# A nanobody against a DUF4031 domain-containing protein

The starting design was a 123-residue nanobody that sat across the helices and adjoining loops of its target, a DUF4031 domain-containing protein. Nothing here was measured: structures and outcomes alike were computed.

Target sequence: MIYVDTVRHYPSCKLLYKYWCHLATDGDLEELHTFAAQLGLKRSWFQPSHSGRFPHYDLVPSKRELALQLGAVAVDPVELMRVCYPDTWKVVTAGSERSAARE

Starting nanobody: QVQLQESGGGLVQAGGSLRLSCTASGRTSNIIMMGWFRQAPGKDREFVAAIMRNGYIIDNAGSVKGRFTISRDNAKNTVYLQMNSLKPEDTAVYYCAARARRSPTSREYPDYWGQGTQVTVSS

Folding the sequences together gives this model.
């Protein structure tokens, strides 16, 4: 599944564009790279997991619109983290931290 | 339906190494996370490590302190747990677990469990 989150304002960004969102996947990264190429993104623009970052592409609003037309699923930033970069199974639910072993 | 099959368990001396494998079979196309839990005699099952299909890794740094490394081979639907510098307290049944893709609003529980593989570390 390919996801896009909400556009946010980055006033300190040194590029001309100050408004960005994230393009990510919960699946194979090669699917993400193939999808990003359809948006005209270069593979070298991919942000791998490094120093507290999660693997993604950055999109400007026009590329976000194209991503939605091509079948990306819109989510808010909290939902993006939950589906692509979950915290851990060890804190799956409050008050149920041992329920995973029951099955 | 998805089946998980663990392998690589056994008896090893303290300081030794083992590599566990877990292969998913069946309807695996929406399996997006795989990982490991362990349960020592008389203790609760505890999380060891997990890895997303996208390669994002979730480690339990406290209990394994960089001694265990999780990896995956998406083409084989297989995850590996490399266990180094093994200690007697690592003795447990190790369970493979997997999670299918769900609604973005759902909380995460493992959907599938393996039957477990015994790891015994002798002093």
């Amino acid at each position: 599944m390919i996801y896009v989150d909400t556009v946010r304002h980055y006033p300190s960004c040194k590029l001309l564009y100050k408004y960005w969102c994230h393009l990510a996947t919960d699946g194979d990264l090669e699917e993400l790279h193939t999808f990003a190429a359809q948006l005209g993104l270069k593979r070298s623009w991919f942000q791998p997991s490094h120093s507290g970052r999660f693997p993604h592409y950055d999109l400007v609003p026009s590329k976000r619109e194209l991503a939605l037309q091509l079948g990306a699923v819109a989510v808010d930033p909290v939902e993006l983290m939950r589906v692509c970069y979950p915290d851990t199974w060890k804190v799956v639910t409050a008050g149920s931290e041992r329920s995973a072993a029951r099955e | 339906q998805v089946q998980l099959q663990e392998s690589g368990g056994g008896l090893v001396q303290a300081g030794g190494s083992l590599r566990l494998s877990c292969t998913a079979s069946g309807r695996t196309s929406n399996i997006i996370m795989m990982g490991w839990f362990r349960q020592a005699p008389g203790k609760d099952r505890e999380f060891v490590a997990a890895i997303m299909r996208n390669g994002y890794i979730i480690d339990n740094a406290g209990s394994v302190k960089g001694r265990f490394t999780i990896s995956r081979d998406n083409a084989k639907n297989t995850v590996y747990l490399q266990m180094n510098s093994l200690k007697p307290e690592d003795t447990a049944v190790y369970y493979c677990a997997a999670r299918a893709r769900r609604s973005p609003t759902s909380r995460e529980y493992p959907d599938y469990w393996g039957q477990g593989t015994q790891v015994t570390v002798s002093s």

Numbering is sequential along each chain rather than by an antibody scheme, and residues belong to the binder unless marked as the target's. M33, F37, F47, A50, A97, R99 and P110 surrounded target W89. CDR2 lay against target T25 to L29 and C84 to T88, while CDR3 reached target E79 and V92.

## CDR2 and the pocket around target W89

The first trial, Y56V, replaced a CDR2 tyrosine that rested on target Y85. Predicted binding went up, and the variant became the current lead. Valine kept that contact and added target F54, suggesting that a compact, branched side chain fitted better beside the two rings.

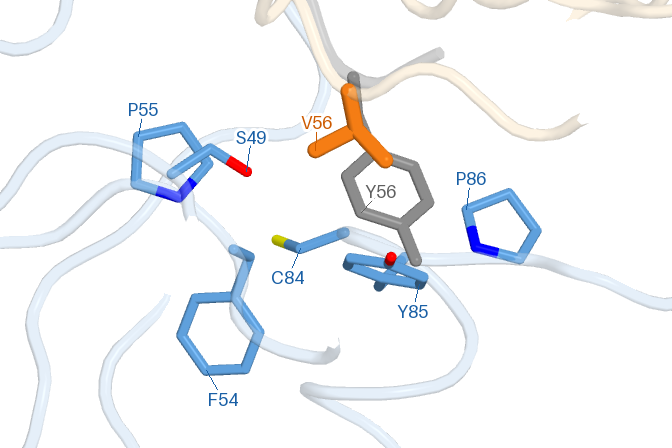
Y56V near target F54, P55 and Y85, with the old side chain gray, the new one orange and target residues blue. The close-ups each come from a single predicted structure, whose polar contacts are dashed; the discussion ignores those that don't recur across predictions.

M33Q/A98G changed a CDR1 methionine lying against target P86 and W89, and a CDR3 alanine that grazed the same tryptophan. The variant was expected to surpass the current lead, and both swaps were kept. Q33 hydrogen-bonded to target W89 while still packing against it, a plausible gain, though neither swap was tested alone.

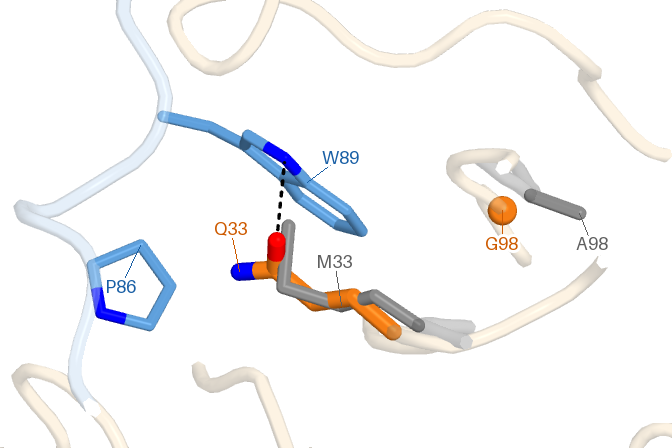
M33Q/A98G with target P86 and W89.

R53E/D59K reversed two CDR2 charges: R53 touched target G27 and formed a salt bridge with target D28, while D59 skimmed target T88. The pair seemed to strongly disfavor complex formation in the model and was dropped. No reliable pose emerged, but a glutamate facing target D28 would probably be repelled.

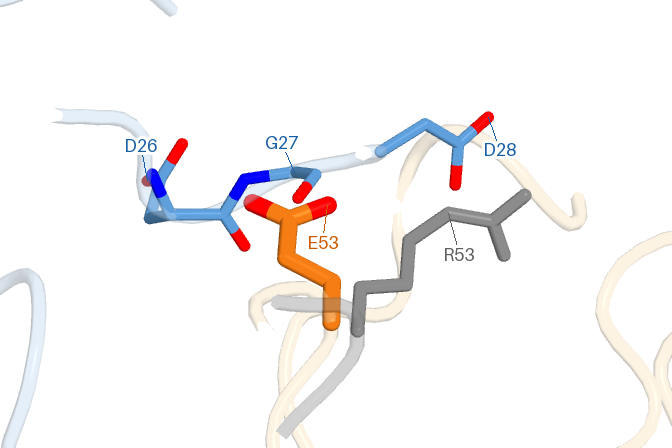
R53E laid onto the earlier pose, beside target D26, G27 and D28.

D59P/R101V altered that peripheral aspartate and a CDR3 arginine that touched target M1 and paired with target D26. Carrying both, the binder was severely impaired in predicted binding. Neither new residue held a steady contact, the R53 salt bridge vanished too, and framework R45 met target V92. Losing the arginine may have let the binder shift, although proline could also have distorted CDR2.

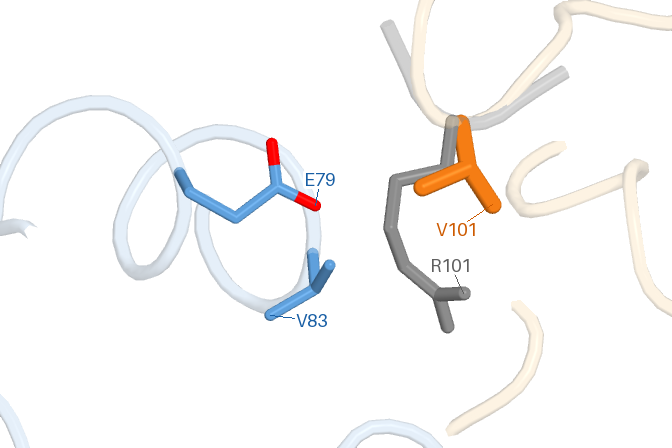
R101V with target E79 and V83, the old binder laid onto the new pose.

M34Y/N54L changed a CDR1 residue at the fringe of target W89 and a CDR2 asparagine hydrogen-bonded to the backbone of target T25, G27 and C84. The computed call was sharply down, and the complex could not be placed with confidence. Leucine cannot make side-chain hydrogen bonds, a likely cost, though the tyrosine may have contributed.

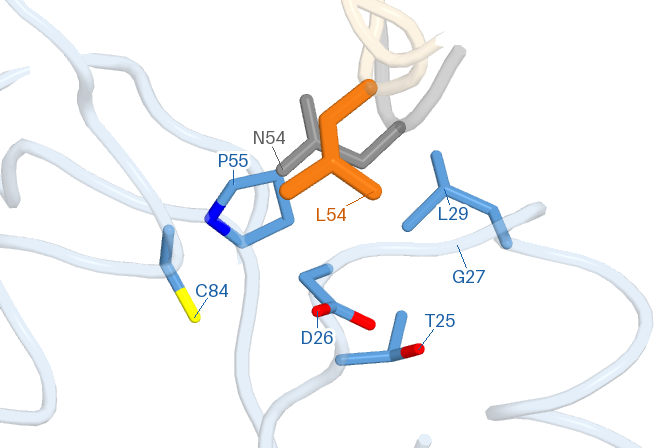
N54L among target T25, G27, P55 and C84.

## CDR3 along the target helices

R107P/E108Q removed two charges. R107 paired with target E79 but sat close to the like-charged target R82, and E108 held target K90 through a salt bridge and a backbone hydrogen bond. The variant was expected to outdo the current lead, and both swaps were carried forward. P107 made no lasting contact, while Q108 lay against target R82 and made a backbone hydrogen bond to target W89. Relieved repulsion and a reseated loop may have outweighed the lost salt bridges.

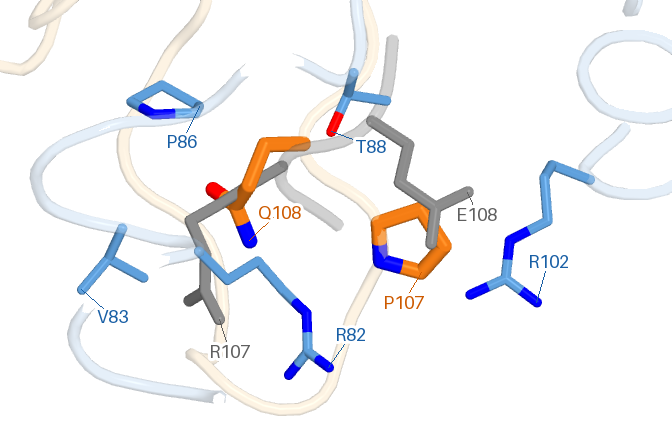
R107P/E108Q with target R82, V83 and T88, the old binder laid onto the new pose.

## The backbone contacts and the pocket's surroundings

N54H replaced the asparagine that bonded to the backbone of target T25, G27 and C84. In the model it seemed to disfavor complex formation and was set aside. Histidine retained the bonds to target G27 and C84 but lost the one to target T25, suggesting that its ring could not reproduce the amide's geometry.

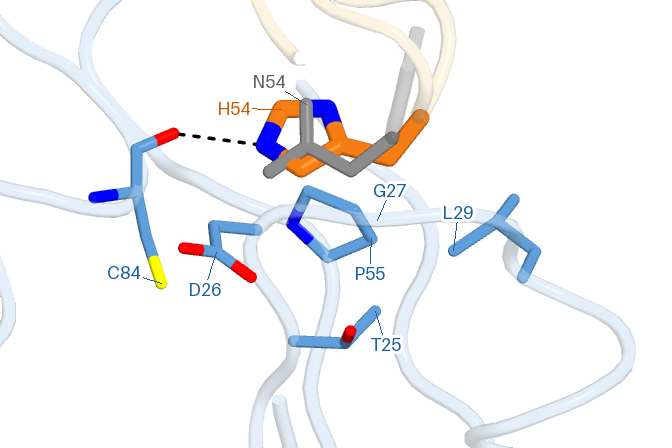
N54H with target T25, G27, L29 and C84.

M34W enlarged a CDR1 residue that scarcely reached target W89. The binder was essentially unchanged in predicted binding, so methionine stayed. Tryptophan was equally marginal at the interface, and this tolerance of bulk pointed toward N54L as the likelier problem in M34Y/N54L.

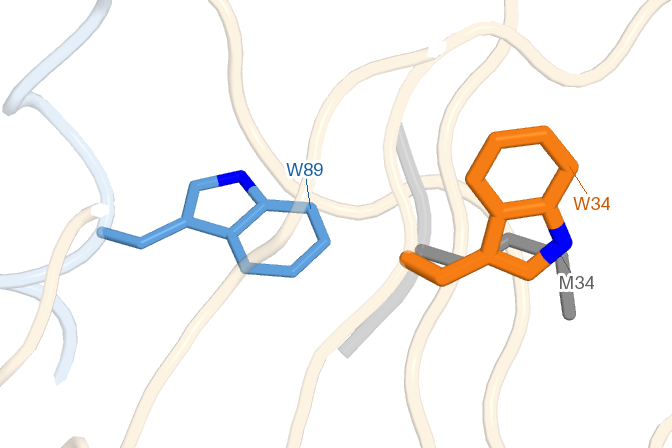
M34W with target W89.

Y109F removed the hydroxyl from a CDR3 ring resting on target T88 and V92. Predicted binding was flat, and the swap was not kept. Phenylalanine preserved both contacts and added target A100, so the hydroxyl appeared dispensable.

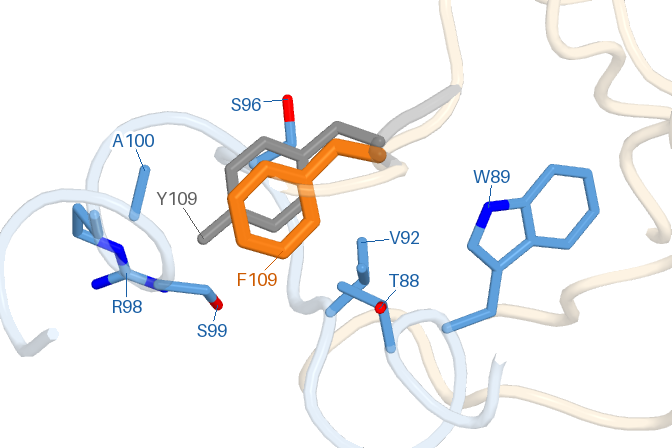
Y109F near target T88, V92 and A100.

G35S/T105S changed a CDR1 glycine just touching target W89 and a CDR3 threonine that brushed target E79 and R82. The variant was expected to fall far short of the current lead. There was no dependable pose to explain why, though a side chain at position 35 might crowd the tryptophan pocket.

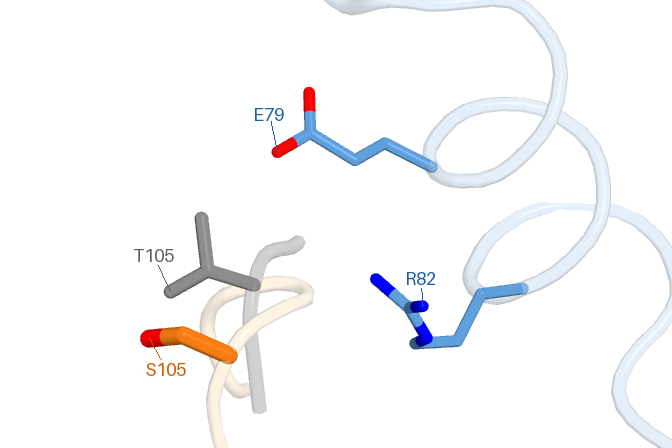
T105S laid onto the earlier pose, near target E79 and R82.

M52V/N54I replaced the CDR2 methionine spanning target D26, C84 and P86, along with the backbone-binding asparagine. The pair appeared to weigh heavily against the modelled complex. Valine reached only target P86, and isoleucine packed widely but made none of the asparagine's hydrogen bonds. Nonpolar contact apparently could not make up for the lost reach and bonding.

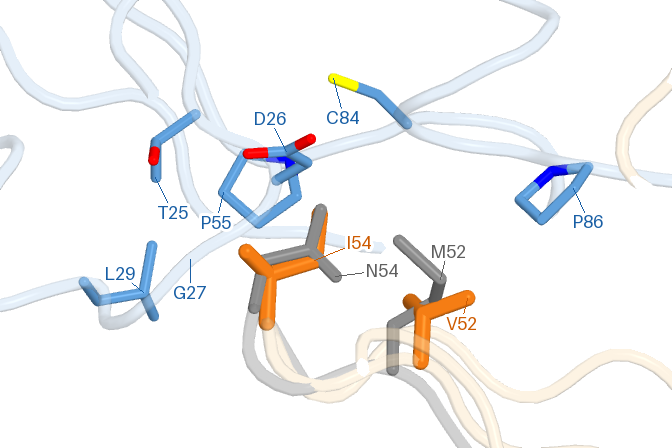
M52V/N54I with target T25, D26, C84 and P86.

D59E lengthened a CDR2 acid that by now grazed target K90. The binder's predicted affinity was about the same, and aspartate stayed. Glutamate engaged that lysine no more closely, as might be expected at the rim.

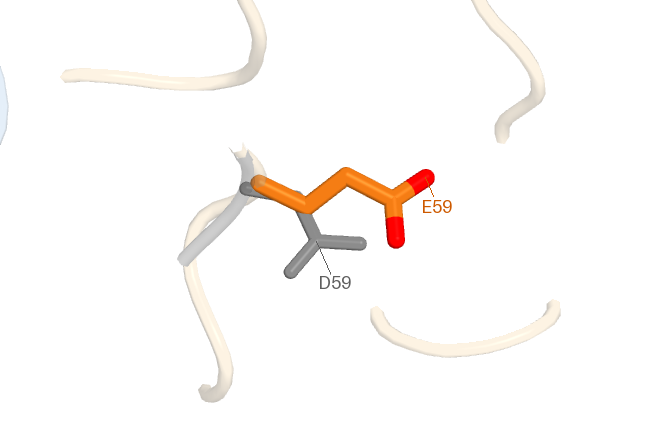
D59E, with no target residue near enough to draw.

G98E put an acid at a CDR3 position in only faint contact with target W89. The computed call was flat, so glycine remained. Glutamate hardly met the tryptophan either, which suggested that the position did not require glycine.

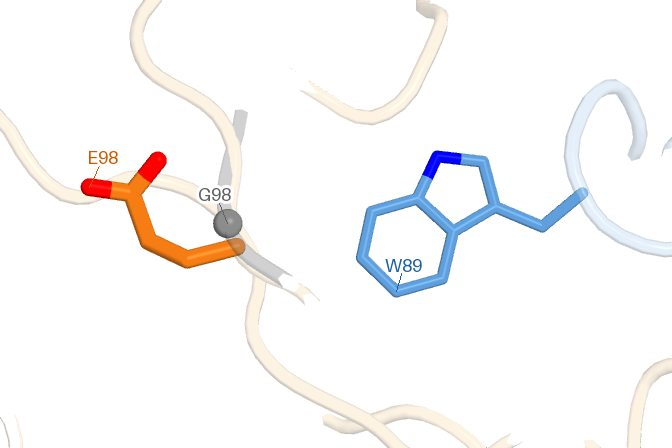
G98E with target W89.

A50L/S106Q enlarged a CDR2 alanine lying against target W89 and a CDR3 serine skirting target R82. The variant was expected to match the current lead and was not adopted. Both new residues kept their predecessors' contacts, so this side of the pocket seemed to accept bulk without rewarding it.

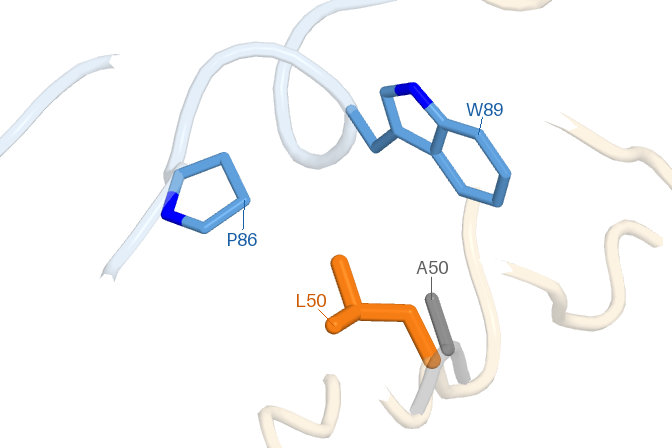
A50L beside target P86 and W89.

## The flanks of CDR2 and CDR3

P104Q replaced a CDR3 proline that lay on target V75, E79 and V83 and made a backbone hydrogen bond to target R82. It seemed to leave modelled complex formation unaffected, and proline stayed. Glutamine kept all of this and added target Y3, so the proline ring was probably not essential.

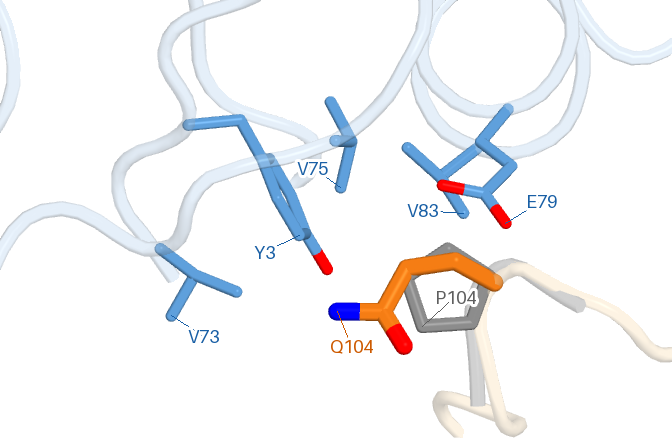
P104Q with target Y3, V75, E79 and V83.

G35L/I58H changed the glycine bordering target W89 and a CDR2 isoleucine set against target P86 and K90. Carrying these swaps, the binder was greatly impaired in predicted binding and had no trustworthy pose. Crowding at position 35 would fit the G35S/T105S result too, but histidine may equally have spoiled the isoleucine's nonpolar packing.

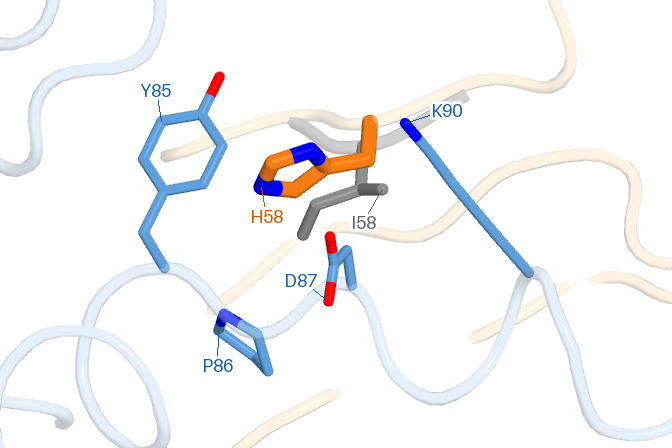
I58H laid onto the earlier pose, near target P86 and K90.

R53Y/I57W exchanged the arginine paired with target D28 and a CDR2 isoleucine that brushed target Y85. Predicted binding was down. Tyrosine still touched target G27 but could not form the salt bridge, and tryptophan found no stable partner. The missing charge was a plausible cause, consistent with R53E/D59K.

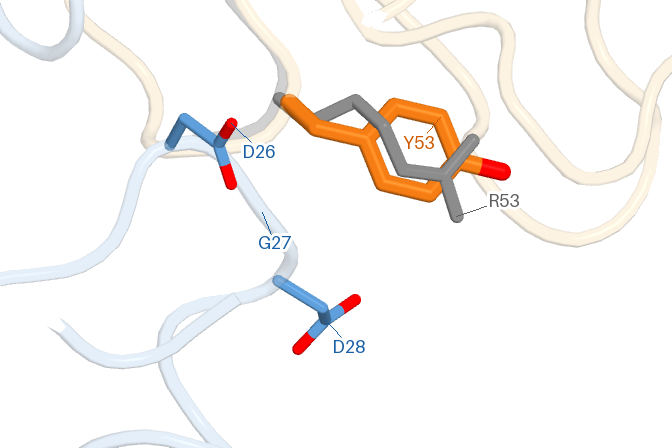
R53Y beside target D26, G27 and D28.

S106A trimmed the serine at the edge of target R82. The variant was expected to equal the current lead and was not retained. Alanine made the same glancing contact, so the hydroxyl probably contributed little.

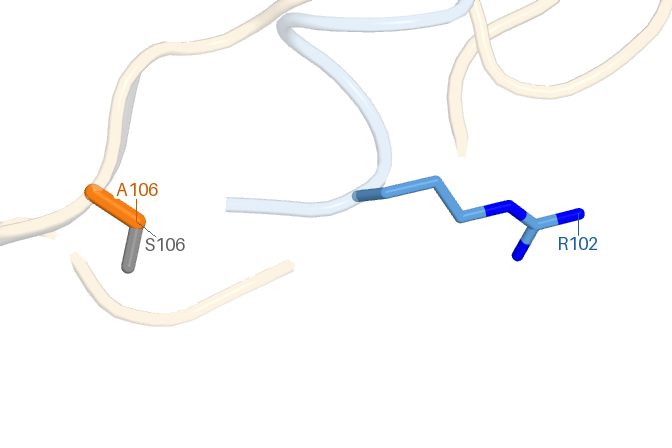
S106A with target R102.

V56P/R99P replaced the valine nestled against target F54, P55 and Y85 and a CDR3 arginine flanking target W89. In the prediction, the pair seemed to disfavor complex formation strongly. No convincing pose was found; the prolines may have bent their loops as well as removing useful packing.

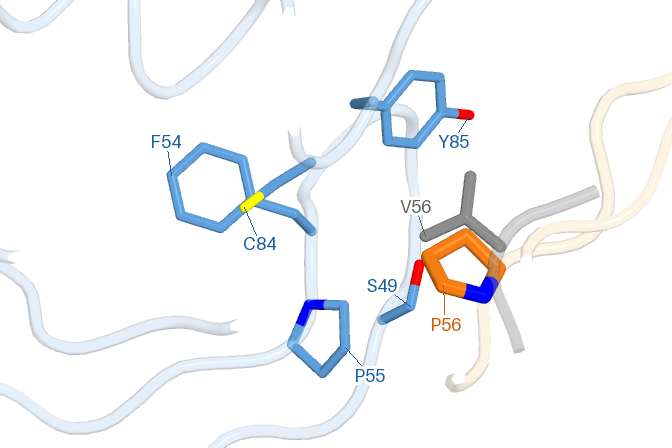
V56P laid onto the earlier pose, near target F54, P55 and Y85.

## The interface as a whole

The best design carried M33Q/Y56V/A98G/R107P/E108Q. It was predicted to bind far better than the start, with a confidently modelled interface.

Final nanobody: QVQLQESGGGLVQAGGSLRLSCTASGRTSNIIQMGWFRQAPGKDREFVAAIMRNGVIIDNAGSVKGRFTISRDNAKNTVYLQMNSLKPEDTAVYYCAGRARRSPTSPQYPDYWGQGTQVTVSS

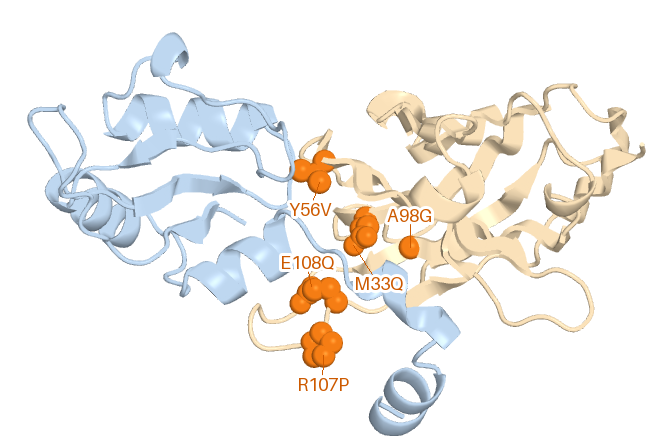
The final complex, with the target pale blue, the binder pale orange and side chains that differ from the start as orange spheres.

The predictions favor a binder that encloses target W89 with aromatic F37 and F47, supported by Q33, A50, A97, R99 and P110. Q33 showed only packing in the final model, so its earlier hydrogen bond deserves caution. Beside this pocket, they favor asparagine at 54 to bond with the target backbone, and arginines at 53 and 101 for target D28 and D26. Nonpolar contact comes from a long M52, a compact V56, I58 and an aromatic ring at 109, while the uncharged P107/Q108 pair suits the neighborhood of target R82.

Positions 34, 98, 104 and 106 appear tolerant. The predictions argue against replacing N54 and, on the evidence of paired swaps only, against removing either salt-bridging arginine, adding a side chain at G35, or putting prolines at 56 and 99.